The target is a Cupin 2 conserved barrel domain protein from Desulfarculaceae.

Target sequence: MVKTIFDLVGRAAREGGETVLGLKDLDTHACYMLYGVLQPGEPPRLLKPGVGHEEIICVVAGSLELEHDGQKLVLQAGQAVHLVGEETWRASAPGPLEARYVAAGGHGQGGHGHGHHGHDDHDHHDH

Starting nanobody, numbered sequentially along the chain: EVQLVESGGGLVQPGRSLTLSCAASGFTISDYISGWYRQAPGKQRELVAAINADVIYYADSVKGRFTISRDNAKNSIYLQMNSLRPEDTALYYCALRGPSESGDEGGTNYYWGQGTQVTVSS

Computed backbone of the complex, before any changes:
């Protein structure tokens, strides 16, 4: 078994300050991780897990401000928040240092699109 | 096809000016954060300037000398570089960043040009 070590710091720098380690890298839908860096004064970055996903954003260094409809949360290093589905938060670095964050995510509880009285553990496509 | 094409780089003497241009095709730049990045030999790529509808950002090393702008009608992004210094020598990349959608199948929604070389030397 060969294990790949991913350089997320270097990769995020090459990818404009954020990178996603997900299906294309891992060949799995079970989990994903993102690593991001924001400079003080940079235009706010829009972050969302996406349909059927949830994630935990954790600040690694500096401070991160998240804004949604006027609600503001300021996270210090070591603090985290849970985001679900289509939630979209404007992320910025309030300063004076750059903000570094990771997010760990996966499929949410509502990811099974069955559509009747509760979740069914088989998905059947009959015609 | 989605493309960003930079132009305007070259060899110039210290104290001179250059204007970099970035033409976008295949999408509308007004929905994105527009940015210029640079990478000097042996260094990591760094954000130089960024602009969206509300905010303009400059790295401290270029503030007061460089000006970012965009023309939504021409789908183009510009970097006016004044008072150039040898330490501004780098490959300059145009970039567009949209909203990130993390998910296991998603990614950061951004695009890069091929880069244009700026060399500041006597």
């Amino acid at each position: 078994m060969v294990k790949t070590i991913f350089d997320l710091v270097g990769r995020a720098a090459r990818e404009g300050g954020e990178t996603v380690l997900g299906l294309k890298d891992l060949d799995t839908h079970a989990c994903y991780m993102l690593y991001g860096v924001l400079q003080p004064g940079e235009p706010p970055r829009l972050l969302k897990p996406g349909v059927g996903h949830e994630e935990i954003i954790c600040v690694v260094a500096g401070s991160l401000e998240l804004e949604h409809d006027g609600q503001k949360l300021v996270l210090q290093a070591g603090q985290a928040v849970h985001l679900v589905g289509e939630e979209t938060w404007r992320a910025s670095a309030p300063g004076p240092l750059e903000a570094r964050y990771v997010a760990a995510g996966g499929h949410g509880q509502g990811g099974h699109g069955h559509g009747h009285h509760g979740h069914d553990d088989h998905d059947h496509h009959d015609h | 096809e989605v493309q960003l094409v930079e132009s305007g780089g070259g060899l110039v003497q210290p104290g001179r000016s250059l204007t970099l241009s970035c033409a976008a095709s295949g999408f509308t730049i007004s929905d994105y954060i527009s940015g210029w990045y640079r990478q000097a030999p042996g260094k990591q790529r760094e954000l130089v300037a960024a602009i969206n509808a509300d905010v303009i950002y400059y790295a401290d090393s270029v503030k007061g000398r460089f000006t970012i702008s965009r023309d939504n009608a021409k789908n183009s992004i510009y970097l006016q570089m004044n008072s150039l210094r040898p330490e501004d020598t780098a490959l300059y990349y145009c970039a567009l960043r949209g909203p990130s959608e993390s998910g296991d199948e998603g990614g950061t929604n951004y695009y890069w040009g091929q880069g244009t070389q700026v060399t500041v030397s006597s």

All structures here, and the binding outcomes drawn from them, are computed rather than measured.

## Design 1

How do the CDR3 replacements R97M, D104K and E105R affect the starting nanobody?

Prediction: The design underperforms the start in silico by a wide margin. It removes binder Arg97, which hydrogen-bonds to the backbone of target Glu15 and Gly16, and reverses two charges near target His29. No reliable pose emerges, so the cause is unclear.

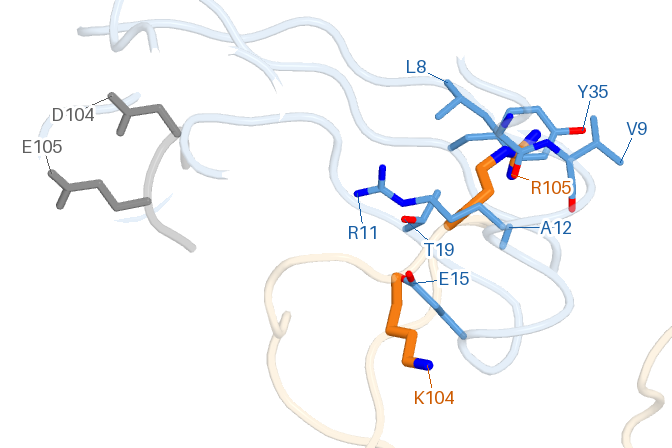
E105R and D104K overlaid on the earlier pose near target Arg11, Glu15 and Tyr35, with old side chains gray, new ones orange and target residues blue. Each close-up shows one of several predicted models, with close polar atoms joined by dashes; the text counts only contacts that most of the models share.

## Design 2

What happens when Y110F removes a hydroxyl from CDR3?

Prediction: It greatly outperforms the start in silico and becomes the best design so far. Binder Tyr110 hydrogen-bonds to target Glu15, whereas Phe110 simply rests against Glu15 and Gly16. This spot may favor nonpolar packing over a hydroxyl that must shed water to bond.

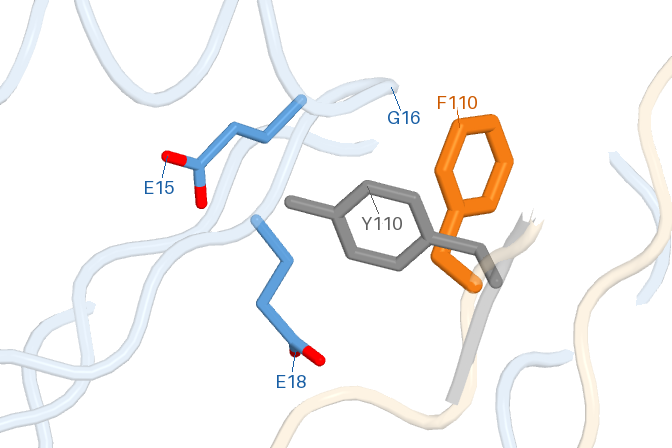
Y110F beside target Glu15, Gly16 and Glu18.

## Design 3

What follows from R97E, D104L and F110H in CDR3?

Prediction: The trio heavily underperforms Design 2 in silico, with no dependable pose. Binder Arg97 forms a salt bridge with target Glu18, which a glutamate could repel, but the other replacements may also contribute.

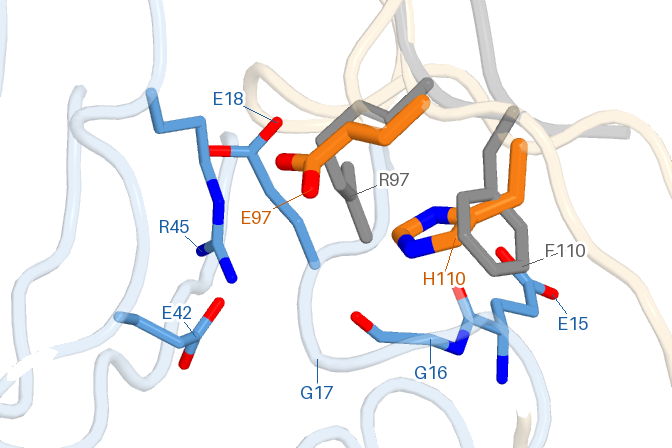
R97E and F110H overlaid on the earlier pose near target Glu15, Glu18 and Arg45.

## Design 4

How does the single CDR3 replacement T108P fare?

Prediction: It underperforms Design 2 in silico. Binder Thr108 lies against target Glu18 and Thr19, while proline meets Val20 instead. Binder Ser100 also loses its hydrogen bonds to target Glu18, Leu46 and Lys48, suggesting that the rigid proline distorts the loop.

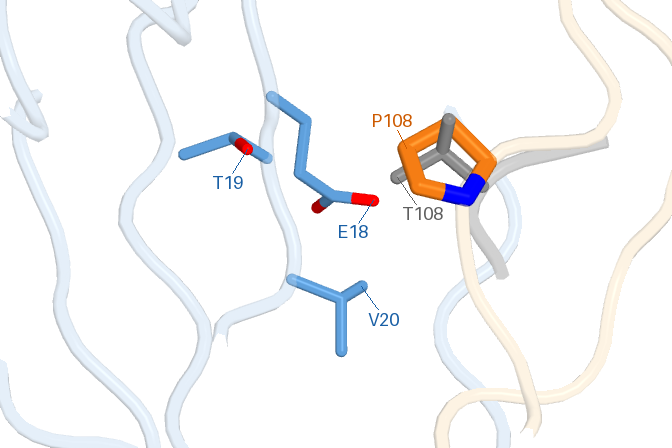
T108P with target Glu18, Thr19 and Val20.

## Design 5

What comes of V55G in CDR2 with D104Y and E105R in CDR3?

Prediction: In silico, this design underperforms Design 2 by far. Binder Arg105 leaves target Leu23 for a salt bridge with target Glu55, and binder Tyr104 meets target Tyr32. However, binder Gly55 scarcely reaches target Pro43, and binder Ser100 loses its backbone pairing. The new contacts apparently cannot repay these losses.

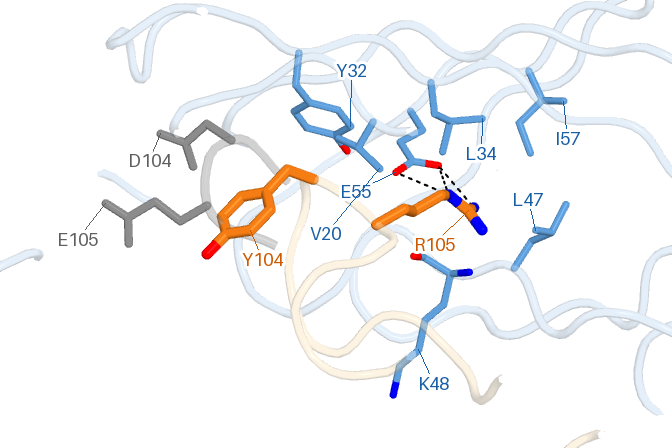
E105R and D104Y near target Tyr32, Leu34 and Glu55, with the old binder overlaid on the new pose.

## Design 6

How does CDR3 respond to P99A, S102W and F110L?

Prediction: The result outperforms Design 2 in silico, and all three replacements carry forward. Binder Ala99 touches target Lys48 as well as Leu46. Binder Trp102 trades serine's hydrogen bond to target Glu55 for broad packing that includes target Leu34, Leu47 and Ile57, while binder Leu110 keeps contact with target Gly16. This comparison alone cannot assign the credit.

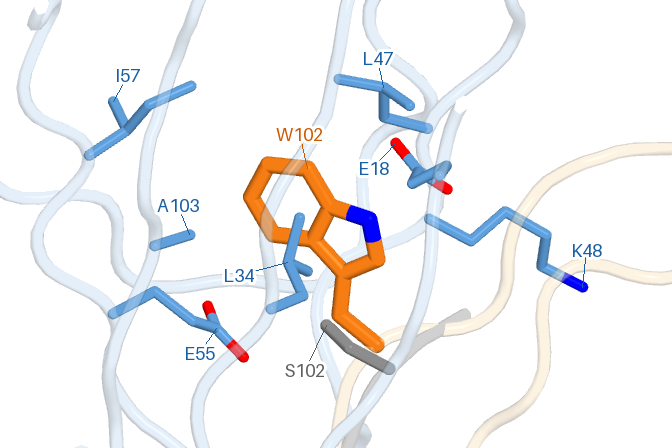
S102W among target Leu34, Leu47, Glu55 and Ile57.

## Design 7

What do G98L, D104L and G106R do in CDR3?

Prediction: They make a design that sharply underperforms Design 6 in silico and cannot be placed with confidence. Leucine cannot reproduce the side-chain hydrogen bonds from binder Asp104 to target His29 and His53. Replacing two glycines that make little target contact may also crowd or stiffen the loop.

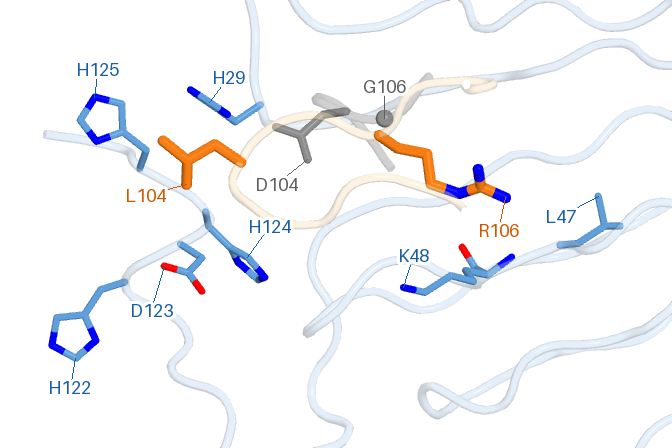
D104L and G106R overlaid on the earlier pose near target His29, Leu47 and Lys48.

## Design 8

What if V55G in CDR2 accompanies W102S and D104Y in CDR3?

Prediction: The design roughly matches Design 6 in silico. Binder Ser102 regains its hydrogen bond to target Glu55, while binder Gly55 and Tyr104 make only glancing contacts. Design 5 shares V55G and D104Y, which casts suspicion on its E105R, although the backgrounds differ.

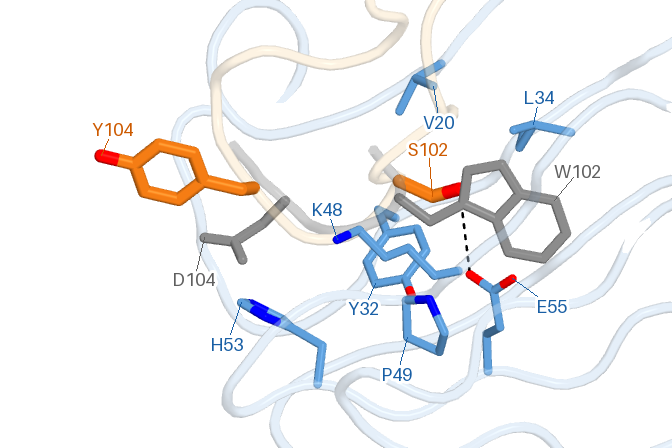
W102S and D104Y with target Tyr32, Pro49, His53 and Glu55.

## Design 9

What does W102S do alone?

Prediction: It performs about level with Design 6 in silico, so that remains the best design so far. Binder Ser102 gives up most of tryptophan's packing but hydrogen-bonds to target Glu55, apparently an even trade. The gain in Design 6 therefore probably comes from P99A, F110L or both.

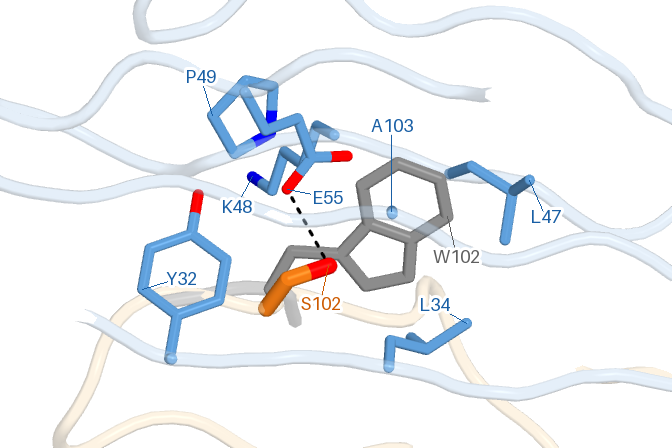
W102S beside target Tyr32, Leu34, Leu47 and Glu55.

## Design 10

How does W102S fare alongside N52D in CDR2 and A99L in CDR3?

Prediction: This combination greatly underperforms Design 6 in silico. The pose shifts: binder Asp52 forms a salt bridge with target Lys48 instead of resting on Pro43, and binder Leu99 meets target His53 instead of Leu46 and Lys48. Binder Ser102 has no stable partner. Since W102S alone is neutral, N52D or A99L is the likelier cause.

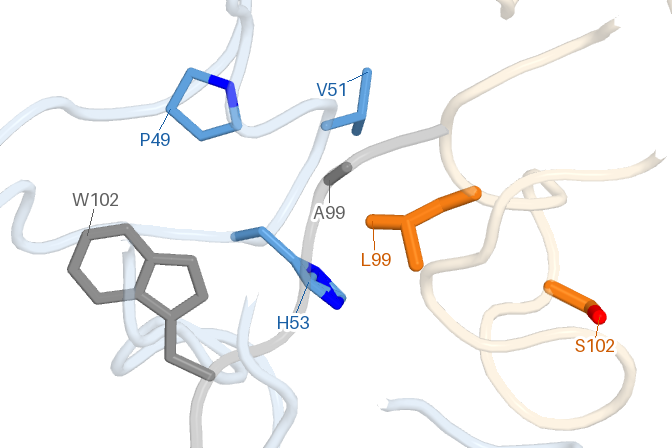
W102S and A99L near target Pro49, Val51 and His53, with the old binder overlaid on the new pose.

## Design 11

What results from S100T, W102S and E105Y in CDR3?

Prediction: The design outperforms Design 6 in silico and becomes the best design so far. Binder Thr100 keeps serine's hydrogen bonds and, with its extra methyl group, adds packing against target Glu18 and Leu47. Binder Tyr105 lies against target Leu23 and His29, without glutamate's hydrogen bond. Either replacement could explain the gain, given that W102S alone changes little.

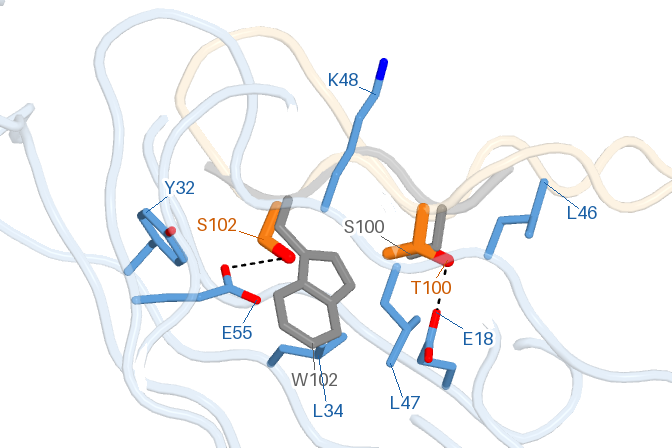
W102S and S100T with target Glu18, Tyr32, Leu47 and Glu55.

## Design 12

What happens when D104G removes a CDR3 side chain?

Prediction: In silico, it is about even with Design 11, which stays in place. The hydrogen bonds from binder Asp104 to target His29 and His107 vanish, while a backbone bond to target His53 persists. The carboxylate seems to add little, perhaps because water satisfies it equally well.

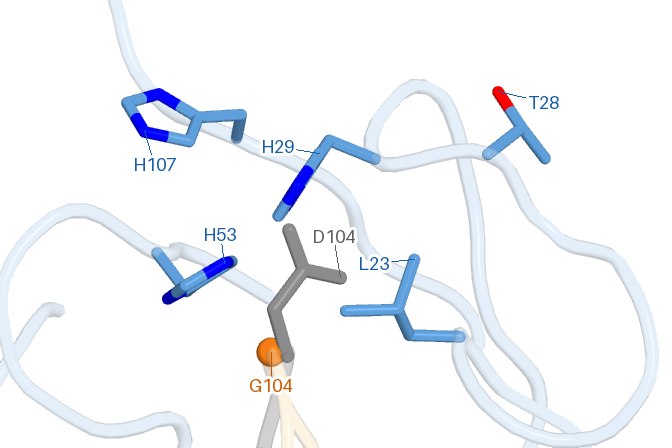
D104G near target His29, His53 and His107.

## Design 13

What is the effect of Y57S in CDR2 with R97W and G103Y in CDR3?

Prediction: The design underperforms Design 11 severely in silico and yields no trustworthy pose. It removes the binder Tyr57 ring from target Gln39, Gly41 and Glu42, and the binder Arg97 charge from target Glu18. It also adds bulk where binder Gly103 pairs with the backbone of target Pro49. Any of these could be responsible.

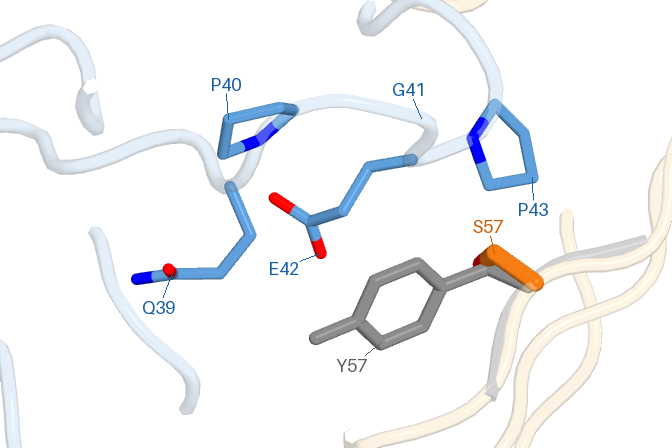
Y57S overlaid on the earlier pose near target Gln39, Gly41 and Glu42.

## Design 14

How do I33E in CDR1, I51M in CDR2 and T100M in CDR3 fare together?

Prediction: They underperform Design 11 in silico by a large margin. In a shifted pose, binder Met100 lacks threonine's hydrogen bonds to target Glu18, Leu46 and Lys48. Binder Glu33 still touches target Pro43 but sits near the like-charged Glu42, and binder position 51 remains peripheral. Lost pairing and charge repulsion are both plausible causes.

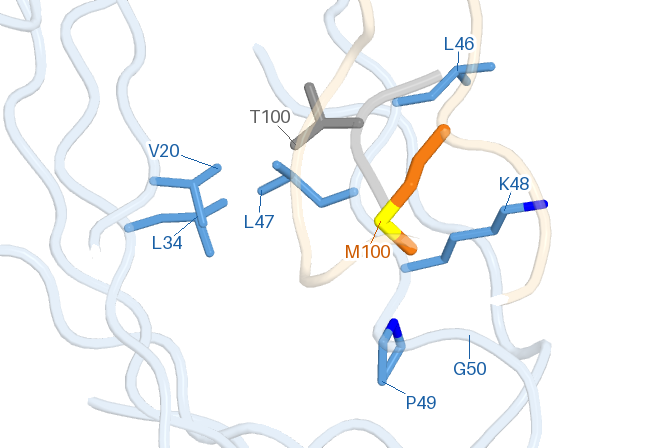
T100M with target Leu46, Leu47 and Lys48.

## Design 15

What follows from Y57L in CDR2 with T100S and Y105F in CDR3?

Prediction: The design strongly underperforms Design 11 in silico, and no reliable pose is available to explain why. Binder Ser100 is tolerated in earlier designs, and Phe105 retains an aromatic ring. Losing binder Tyr57 from the target loop around Gly41 is thus a reasonable suspect, though it is never tested alone.

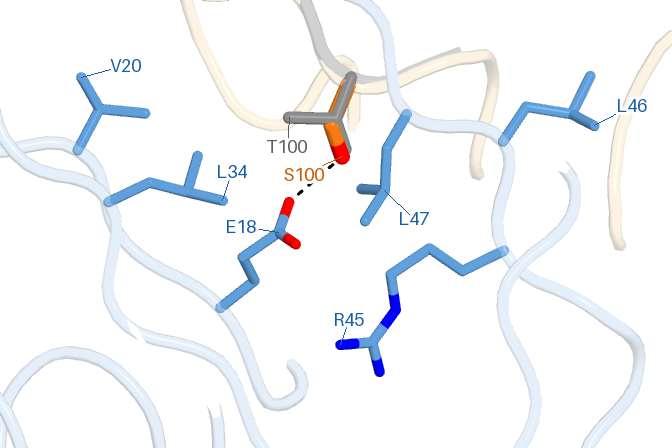
T100S near target Glu18, Leu46 and Leu47.

## What the predictions favor

Design 11 is the best overall and far outperforms the start in silico, differing from it by P99A, S100T, E105Y and Y110L.

Final sequence: EVQLVESGGGLVQPGRSLTLSCAASGFTISDYISGWYRQAPGKQRELVAAINADVIYYADSVKGRFTISRDNAKNSIYLQMNSLRPEDTALYYCALRGATESGDYGGTNLYWGQGTQVTVSS

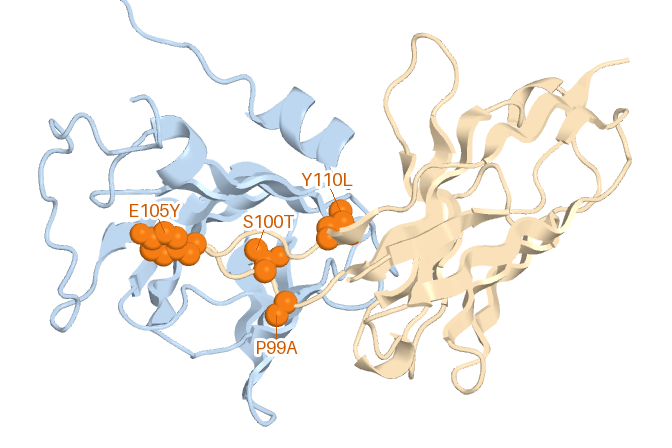
The final complex, with the target pale blue, the binder pale orange and the side chains that differ from the start as orange spheres.

CDR3 carries most of the modelled interface, with binder Thr100, Ser102 and Gly103 pairing their backbones with target Leu46, Lys48 and Pro49. In the binder, the predictions favor a compact residue at 99 and a small hydroxyl side chain at 100, while 102 accepts serine or tryptophan. They favor nonpolar phenylalanine or leucine at 110, against target Gly16. Tyrosine suits binder position 105, and 104 can do without its side chain.

The best designs also keep binder Arg97 near target Glu18, binder Tyr57 against target Gln39, Gly41 and Glu42, and binder Ile33 and Asn52 on target Pro43, although these positions are only tested in combinations.

The predictions disfavor proline at binder position 108. Less certainly, they disfavor acidic residues at 33 or 52, long side chains at 99 or 100, arginine at 105, and bulk in place of the glycines at 98, 103 and 106. Above all, they favor preserving CDR3's backbone pairing over adding contacts that displace it.